# Design review: a nanobody against a TfoX N-terminal domain-containing protein

The target is a TfoX N-terminal domain-containing protein from the Patescibacteria group.

Target sequence: MKTTPFLEYIVYDIFGEGEPITFRAMMGAHILYYEGKAFAILEDDELYFKGSKELADWYLSRGSKMFGYKKEGKDAHLYYFLVPSEIYEDRNSREEWLDVALSVAKLPGSRH

Starting nanobody, numbered sequentially rather than by an antibody scheme: EVQLVESGGGLVQAGGSLRLSCVASGINANLRVAAWYRQPPGNERDWVATIVNTLLFYADSVKGRFTVSRDNAKNTLYLQMNSLEPEDTATYYCWDIKTNIWGQGTLVTVSS

Computed backbone of the complex, before any changes:
């Protein structure tokens, strides 16, 4: 399993050892799982939290952007949203954003 | 240990209103991160609304008609449903996301 300093910072320092977080490497990114449910993507030292079409306005109104990638040569997006820098310094903001992501990730039938 | 009990369902005519309650009991139950879902007859559960602390999120199909509130003193989550339509007919479920406990549901039937 390949790791990066940023991945280790997120998993072990930001969230900490008490959280049930695992991860998988995937084509230059990492997928983070909470209790086996995908809740975040790490790519290029950026952290994206899982959201939905219905939660997009909340994320975007706070200055976020959707995670983008190329699929068969075309631009594509996943409903994962860039976290703000405040989550790295403010525990209350971090907990709020994590709770929003988990409210989606824990849904019945939720996928990676 | 944690129990969620929904109530307030029933038969109502289109255009009418109902208020659903979800009472939580148990050591960790506080409905701080919670949701309402509904399951129409013969269909999968659909998301209705989520509360994360003080943040409220609604499905597009219910925006402007449904309102979530919480009474912390009574450990109760409410769903006020106005301008009901026959398509709102479903069993409504309360979900305490942090404990991953679901209630047993309350049936809402909207007749034309």
């Amino acid at each position: 399993m390949k790791t990066t300093p940023f991945l280790e910072y997120i998993v072990y320092d930001i969230f900490g050892e008490g959280e049930p977080i695992t991860f998988r490497a995937m084509m230059g990114a990492h997928i983070l799982y909470y209790e086996g449910k995908a809740f975040a993507i790490l790519e290029d030292d950026e952290l994206y939290f899982k959201g939905s079409k219905e939660l997009a306005d909340w994320y975007l109104s706070r200055g976020s952007k959707m995670f983008g990638y190329k699929k068969e040569g075309k631009d594509a997006h996943l409903y994962y949203f860039l976290v703000p820098s405040e989550i790295y310094e403010d525990r209350n903001s971090r907990e709020e954003w994590l709770d929003v992501a988990l409210s989606v990730a824990k849904l019945p039938g939720s996928r990676h | 240990e944690v129990q969620l009990v929904e109530s307030g369902g029933g038969l109502v005519q289109a255009g009418g209103s109902l208020r659903l309650s979800c009472v939580a009991s148990g050591i960790n139950a506080n409905l701080r991160v919670a949701a309402w879902y509904r399951q129409p007859p013969g269909n999968e559960r659909d998301w209705v609304a989520t509360i994360v602390n003080t943040l409220l999120f609604y499905a597009d199909s219910v925006k402007g008609r449904f309102t979530v509130s919480r009474d912390n003193a009574k450990n109760t989550l409410y769903l006020q449903m106005n301008s009901l339509e026959p398509e709102d007919t479903a069993t409504y479920y309360c979900w305490d996301i942090k404990t991953n406990i679901w209630g047993q549901g309350t049936l809402v039937t909207v007749s034309s």

Nothing here has been assayed; all structures and effects on binding are a model's predictions.

## CDR3 and the target loop around Leu107

The first variant is R32N/W95F/I97V. In CDR3, Trp95 rests against target Lys106 and Leu107, and Ile97 against target Ser103; Arg32 in CDR1 has no lasting contact. Predicted binding is stronger, and this becomes the baseline.

Phe95 now meets target Leu107 and Pro108, and Val97 meets target Lys106. Hydrogen bonds appear from binder Asn53 to target Asp99 and, through backbone, from binder Lys98 to target Lys106. Smaller side chains may let CDR3 settle against the loop, though no swap is tested alone.

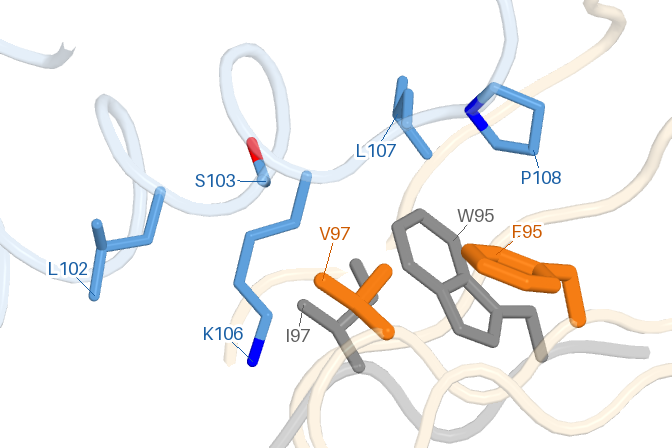
W95F/I97V, with old side chains gray, new ones orange and target residues, including Lys106, Leu107 and Pro108, blue. Here and below, any dashes link polar atoms that lie close in one sampled model; some don't hold up in repeat predictions, and the text doesn't count them.

## CDR2 and CDR3 along the target helices

V52I/F57L/F95Y/N100I changes both loops. Val52 touches target Asp99 and Val100, while Phe57 covers a hydrophobic patch of target Leu55, Trp58 and Val100. Phe95 lies on the target loop, where Asn100 grazes Lys106. The set is predicted to weaken binding.

Leu57 reaches only target Glu54 and Leu55, and Tyr95 keeps only target Pro108. Reduced hydrophobic coverage is a plausible cause.

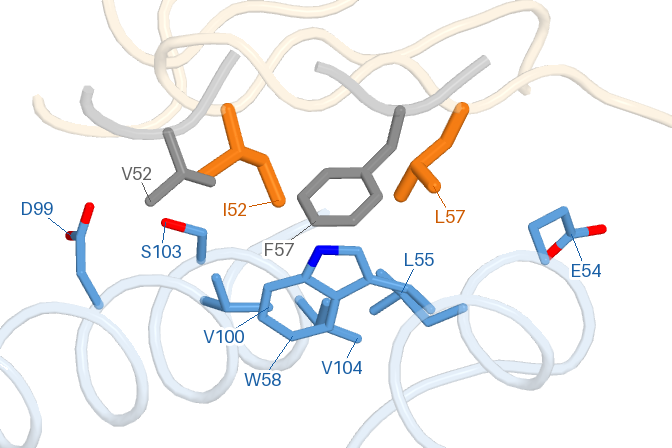
V52I/F57L beside target Leu55, Trp58 and Val100.

V33L/F57M/V97W replaces Val33, which touches target Asp99 and Ser103, along with Phe57 on the patch and Val97 at target Lys106. Predicted binding is much weaker. The model cannot place this binder reliably, so crowding by the larger residues at 33 and 97 is only a guess.

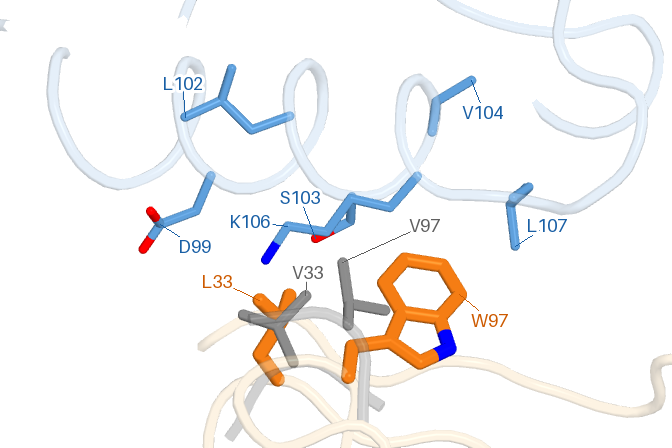
V33L/V97W near target Asp99, Ser103 and Lys106.

In N53T/L55I/F95N, the outgoing Asn53 hydrogen-bonds to target Asp99, binder Leu55 touches target Trp58 and Glu96, and Phe95 meets target Leu107 and Pro108. The variant is predicted to diminish binding. No dependable structure results, though asparagine is probably a poor substitute for a ring against nonpolar loop residues.

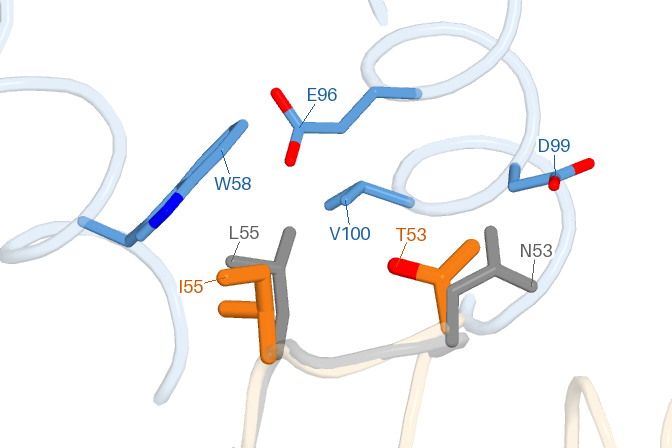
N53T/L55I laid onto the baseline pose, with target Trp58, Glu96 and Asp99.

F57Y/F95W enlarges the phenylalanines on the target's hydrophobic patch and Leu107 loop. Predicted binding is weaker. The nanobody docks differently, with Tyr57 against target Arg62 and Trp95 against target Leu55, which suggests that the baseline arrangement does not readily accommodate the pair.

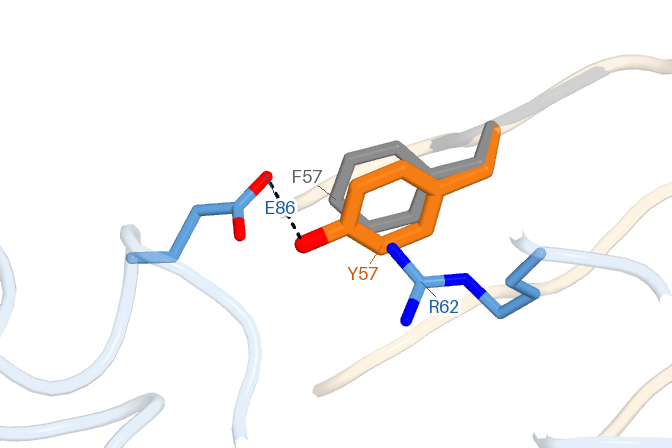
F57Y near target Arg62 and Glu86, with the old binder laid onto the new pose.

F95W/N100G alters only CDR3, where Phe95 contacts target Leu107 and Pro108 and Asn100 brushes target Lys106. This is predicted to weaken binding sharply. With the docking uncertain, contacts cannot distinguish the effect of a larger ring from that of a more flexible backbone.

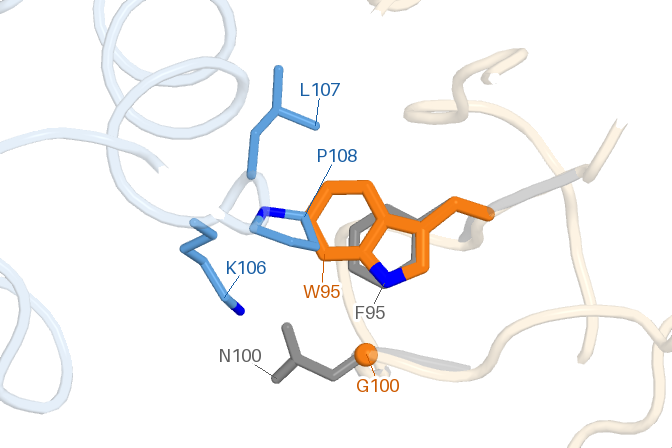
F95W/N100G on the baseline pose, beside target Lys106, Leu107 and Pro108.

L55Q/F57L/F95L/N100R replaces both CDR2 residues that touch target Trp58, plus Phe95 and Asn100 at the target loop. Predicted binding is far weaker, and no clear complex emerges. Removing two rings and making position 55 polar probably sacrifices hydrophobic packing.

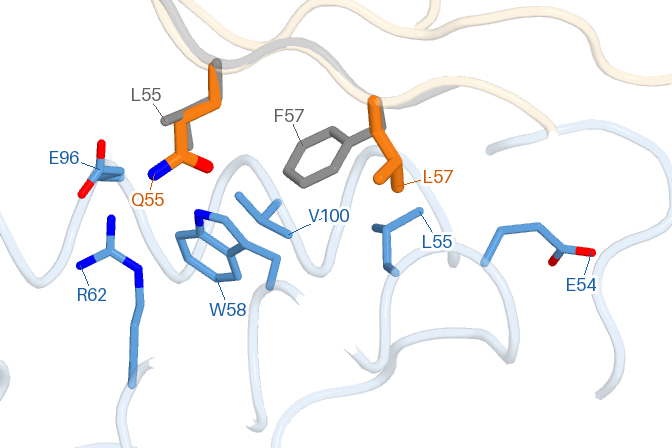
L55Q/F57L on the baseline pose, facing target Leu55, Trp58 and Val100.

Next comes V52Y/N53Y/F57V/V97D. Val52 and Asn53 both contact target Asp99, Phe57 covers the patch, and Val97 touches target Lys106. The combination is predicted to diminish binding greatly. Its placement is unresolved; the tyrosines may crowd the helix while valine leaves the patch underfilled.

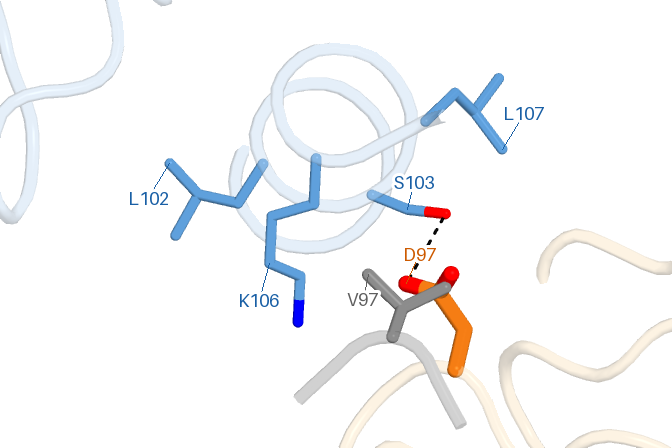
V97D among target Leu102, Ser103, Lys106 and Leu107.

A34M/F57Y/F95W/V97I changes Ala34, which has no regular target partner, together with Phe57 on the patch and Phe95 and Val97 on the target loop. Predicted binding is weaker.

The binder again docks differently. Tyr57 touches target Trp58 and Arg62 and hydrogen-bonds to target Trp97, while binder Trp95 and Ile97 move to target Leu55. Both variants containing F57Y/F95W relocate, so that pair may be responsible.

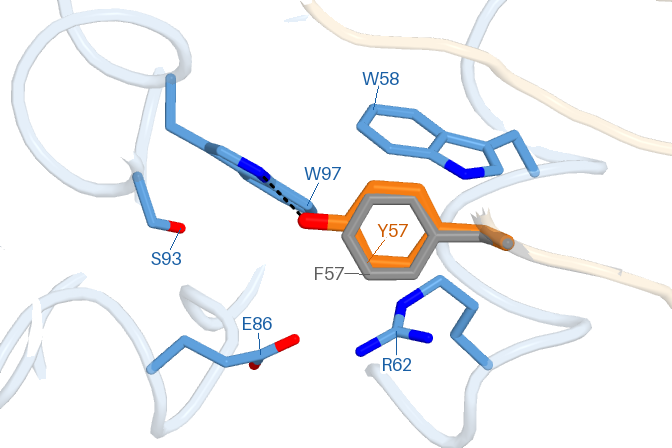
F57Y with target Trp58, Arg62 and Trp97, the old binder laid onto the new pose.

V52P/N53S/V97F/N100G swaps the CDR2 residues at target Asp99 and the CDR3 residues beside target Lys106. It is predicted to weaken binding severely. There are no trustworthy contacts to explain this, although proline and glycine could each alter loop shape.

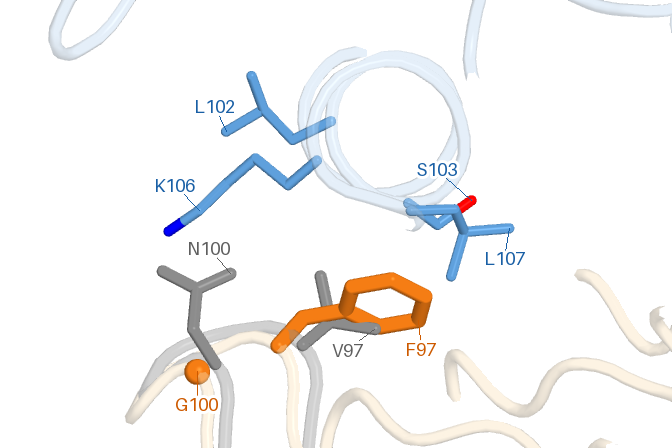
V97F/N100G on the baseline pose, near target Ser103 and Lys106.

## CDR1 and CDR3 around target Asp99

V33N/K98R acts on Val33, which lies against target Asp99 and Ser103, and Lys98, which has a backbone hydrogen bond with target Lys106. Predicted binding is much stronger, and both swaps join the baseline.

Asn33 hydrogen-bonds to target Asp99, and Arg98 forms salt bridges with target Glu19 and Asp99. The pose shifts: binder Tyr37 and Thr50 gain hydrogen bonds to target Ser103, and binder Trp47 reaches target Val104. Binder Asn53 lets go of target Asp99, and Tyr37 and Phe95 leave target Pro108. An amide likely suits the aspartate better than valine does, while arginine's broad charged group can span two acids. Their separate contributions are unknown.

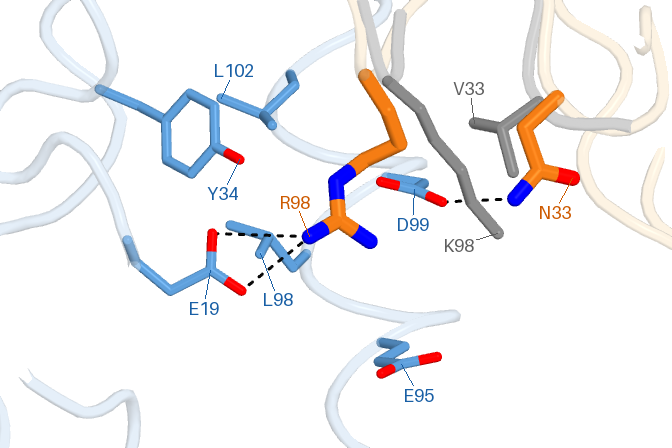
V33N/K98R near target Glu19 and Asp99, with the old binder laid onto the new pose.

A59K/F95Q/V97L starts from this shifted pose. Ala59 grazes target Glu54, Phe95 only skims target Lys37 and Leu102, and Val97 sits against target Asp99, Leu102 and Ser103. The swaps are predicted to diminish binding markedly. No reliable docking shows why, but leucine may fit the helix less well than a β-branched residue.

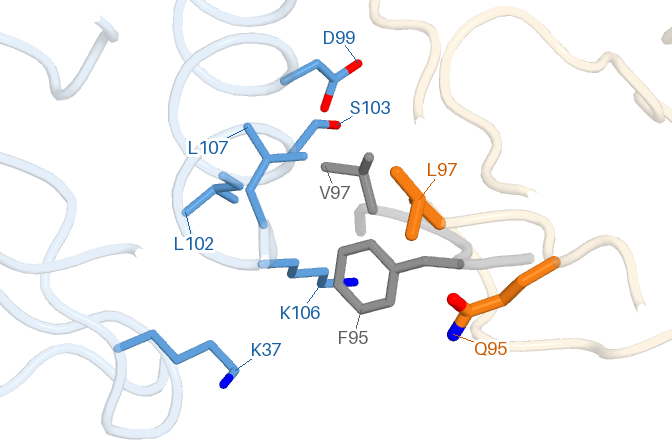
F95Q/V97L with target Lys37, Asp99, Leu102 and Ser103.

## CDR2 near target Trp58, Glu96 and Ser103

T50D/L55Y/F57L/Y58K replaces Thr50, hydrogen-bonded to target Ser103, binder Leu55 and Phe57 on target Trp58, and Tyr58, in slight contact with target Glu54. Predicted binding is far weaker. The complex is uncertain; burying a charge at 50 and reshaping the hydrophobic pair are both possible costs.

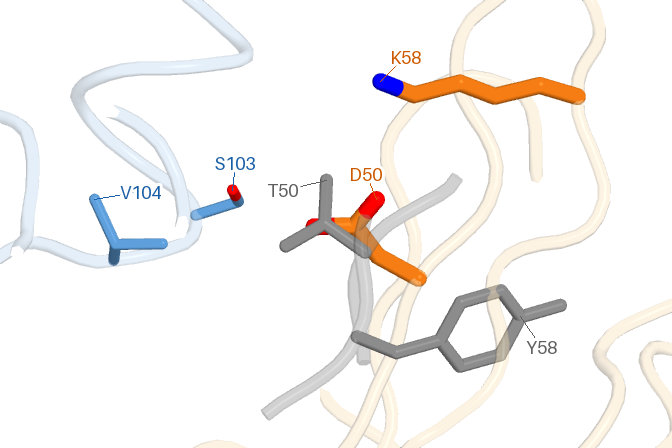
T50D/Y58K on the baseline pose, with target Ser103 and Val104.

In A35G/L55Q/Y58V, the main contact involved is that of binder Leu55 with target Trp58 and Glu96. Ala35 and Tyr58 merely brush target Ser103 and Glu54, respectively. The variant is predicted to weaken binding greatly.

Gln55 hydrogen-bonds to target Trp58, but binder Thr50 loses its bond to target Ser103 and binder Trp47 leaves target Leu55. The new polar contact apparently cannot repay the loosening elsewhere.

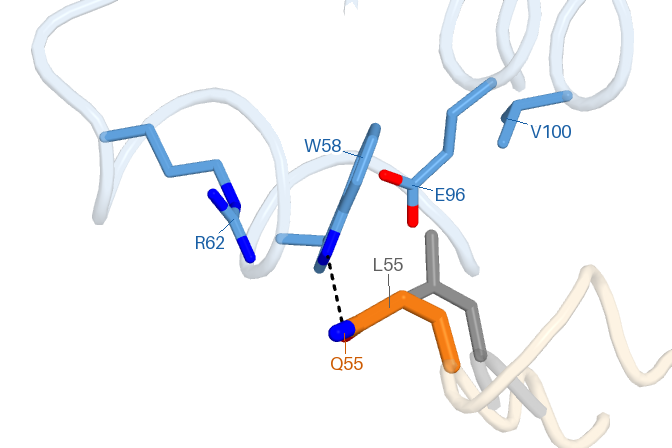
L55Q beside target Trp58, Glu96 and Val100.

N53D/Y58L/T99N changes Asn53, now hydrogen-bonded to target Glu96, and two binder residues with marginal contacts, Tyr58 at target Glu54 and Thr99 at target Glu35. Predicted binding is weaker. Asp53 puts a negative charge close to target Glu96, so repulsion in place of a hydrogen bond is the likeliest explanation.

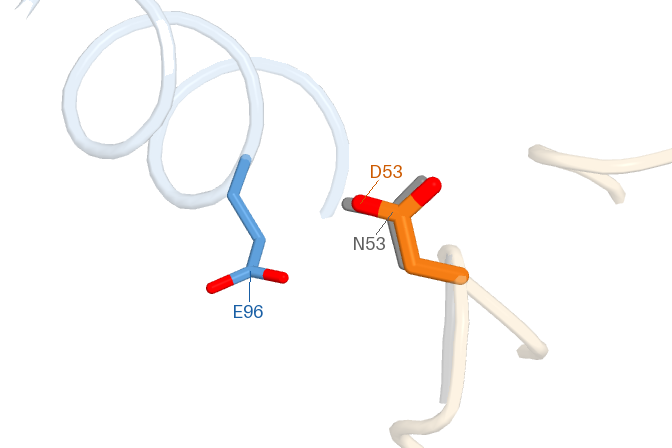
N53D next to target Glu96.

## The target helix from Glu96 to Ser103

L31G/V52T/F95W/V97I spans all three CDRs. Leu31 has no persistent contact, Val52 touches target Glu96, Asp99 and Val100, Phe95 skims target Lys37 and Leu102, and Val97 meets target Asp99, Leu102 and Ser103. The set is predicted to boost binding and becomes the baseline.

Trp95 packs against target Lys37, Leu102, Ser103 and Leu107, while Ile97 keeps valine's partners. Thr52 hydrogen-bonds to target Glu96, which also gains a bond from binder Asn33 and a backbone bond with binder Asn53. Framework Arg45 reaches target Leu107. Since F95W appears in earlier losing variants, its value may depend on the shifted pose or the accompanying swaps.

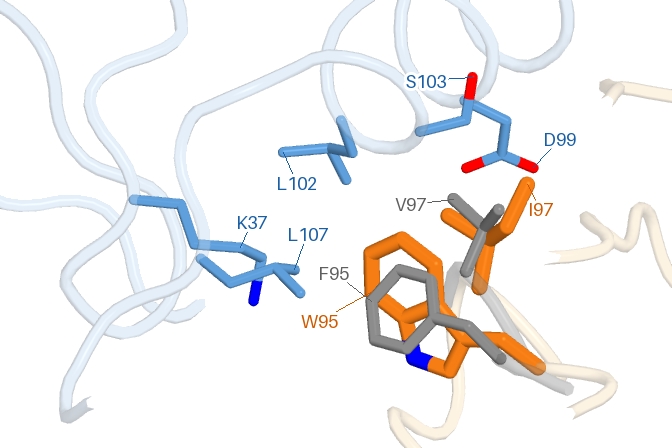
F95W/V97I with target Lys37, Leu102, Ser103 and Leu107.

L55P/A59G/R98Q replaces binder Leu55 on target Trp58 and Val100, Ala59 at the edge of target Glu54, and Arg98, which bridges target Glu19 and Asp99. Predicted binding is much weaker. The model settles on no pose, but neutral glutamine cannot form salt bridges, and proline may distort CDR2.

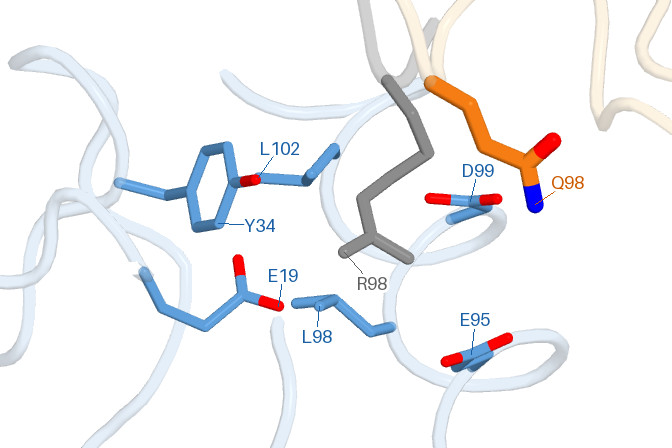
R98Q on the baseline pose, near target Glu19 and Asp99.

## The hydrophobic patch and its rim

F57Y/A59N/W95M/I97M alters Phe57 on the patch, Ala59 near target Glu54, and Trp95 and Ile97 on target Leu102 and Ser103. It is predicted to diminish binding sharply.

The pose shifts, leaving Tyr57 on target Glu54 and Leu55, away from Trp58 and Val100. Met95 has no stable partner, and Met97 touches target Asp99 and Val100. Flexible methionine probably cannot replace tryptophan's broad face.

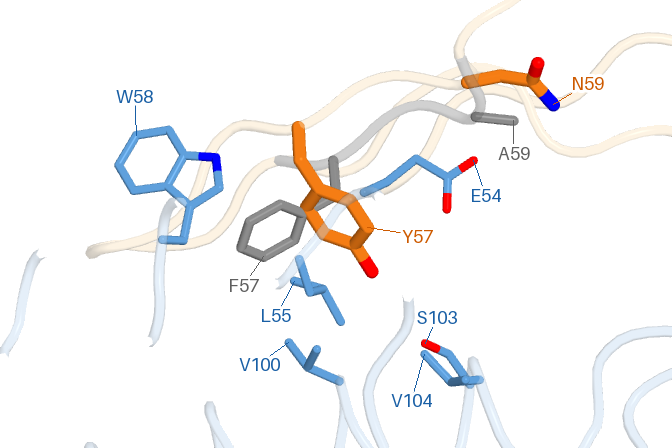
F57Y/A59N with target Glu54, Leu55, Trp58 and Val100.

In T54N/F57Y/N100D, the outgoing Thr54 hydrogen-bonds to target Glu96, Phe57 covers the patch, and Asn100 grazes target Glu35 and Lys37. Predicted binding is far weaker.

In a shifted pose, Asn54 scarcely reaches target Glu96, Asp100 meets target Lys106, and Tyr57 again lies on target Glu54 and Leu55. Framework contacts with target Ser103, Val104 and Leu107 are lost. Every variant with F57Y changes pose, suggesting that the added hydroxyl fits the patch poorly.

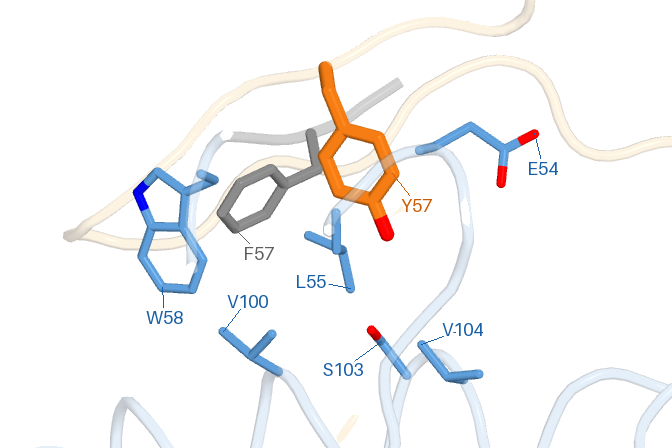
F57Y beside target Glu54, Leu55, Trp58 and Val100.

## What the target wants from a binder

The best design is the baseline reached with L31G/V52T/F95W/V97I, and its predicted binding is much stronger than the starting nanobody's. Positions 95 and 97 are back to their original residues, so the net change is L31G/R32N/V33N/V52T/K98R. Its interface is modelled with confidence.

Final sequence: EVQLVESGGGLVQAGGSLRLSCVASGINANGNNAAWYRQPPGNERDWVATITNTLLFYADSVKGRFTVSRDNAKNTLYLQMNSLEPEDTATYYCWDIRTNIWGQGTLVTVSS

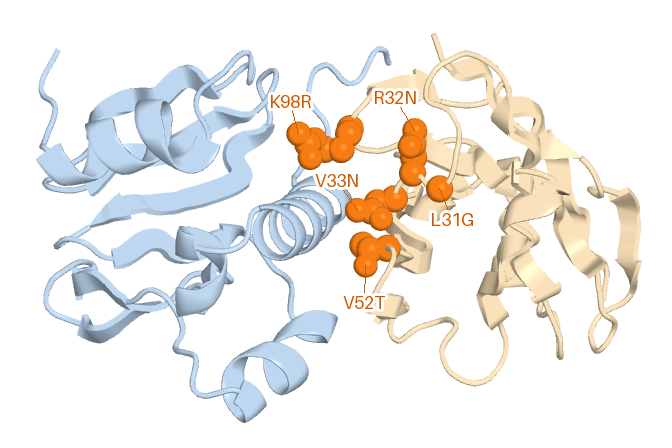
The final complex, with the target pale blue, the binder pale orange and side chains that differ from the start as orange spheres.

The predictions favor hydrogen-bond donors and positive charge opposite the target's acids. Binder Asn33 serves target Glu96 and Asp99, binder Arg98 pairs with target Glu19 and Asp99, and small neutral polar residues at 52 to 54 gather around target Glu96.

On the nonpolar surfaces, they favor binder Leu55 and Phe57 over target Trp58 and Val100, an aromatic residue at 95, and valine or isoleucine at 97. In the final pose, tryptophan at 95 reaches from target Lys37 to Leu107. Supporting binder contacts also look worth keeping: Tyr37 and Thr50 at target Ser103, Trp47 at target Val104, Arg45 and Trp102 at target Leu107, and Asp60 at target Lys53.

The predictions disfavor an acid facing target Glu96, loss of the charge at 98 or the ring at 95, and every tested replacement of binder Leu55 or Phe57, even tyrosine for phenylalanine. All these swaps come in combinations, so each preference is an inference and may change if the pose moves.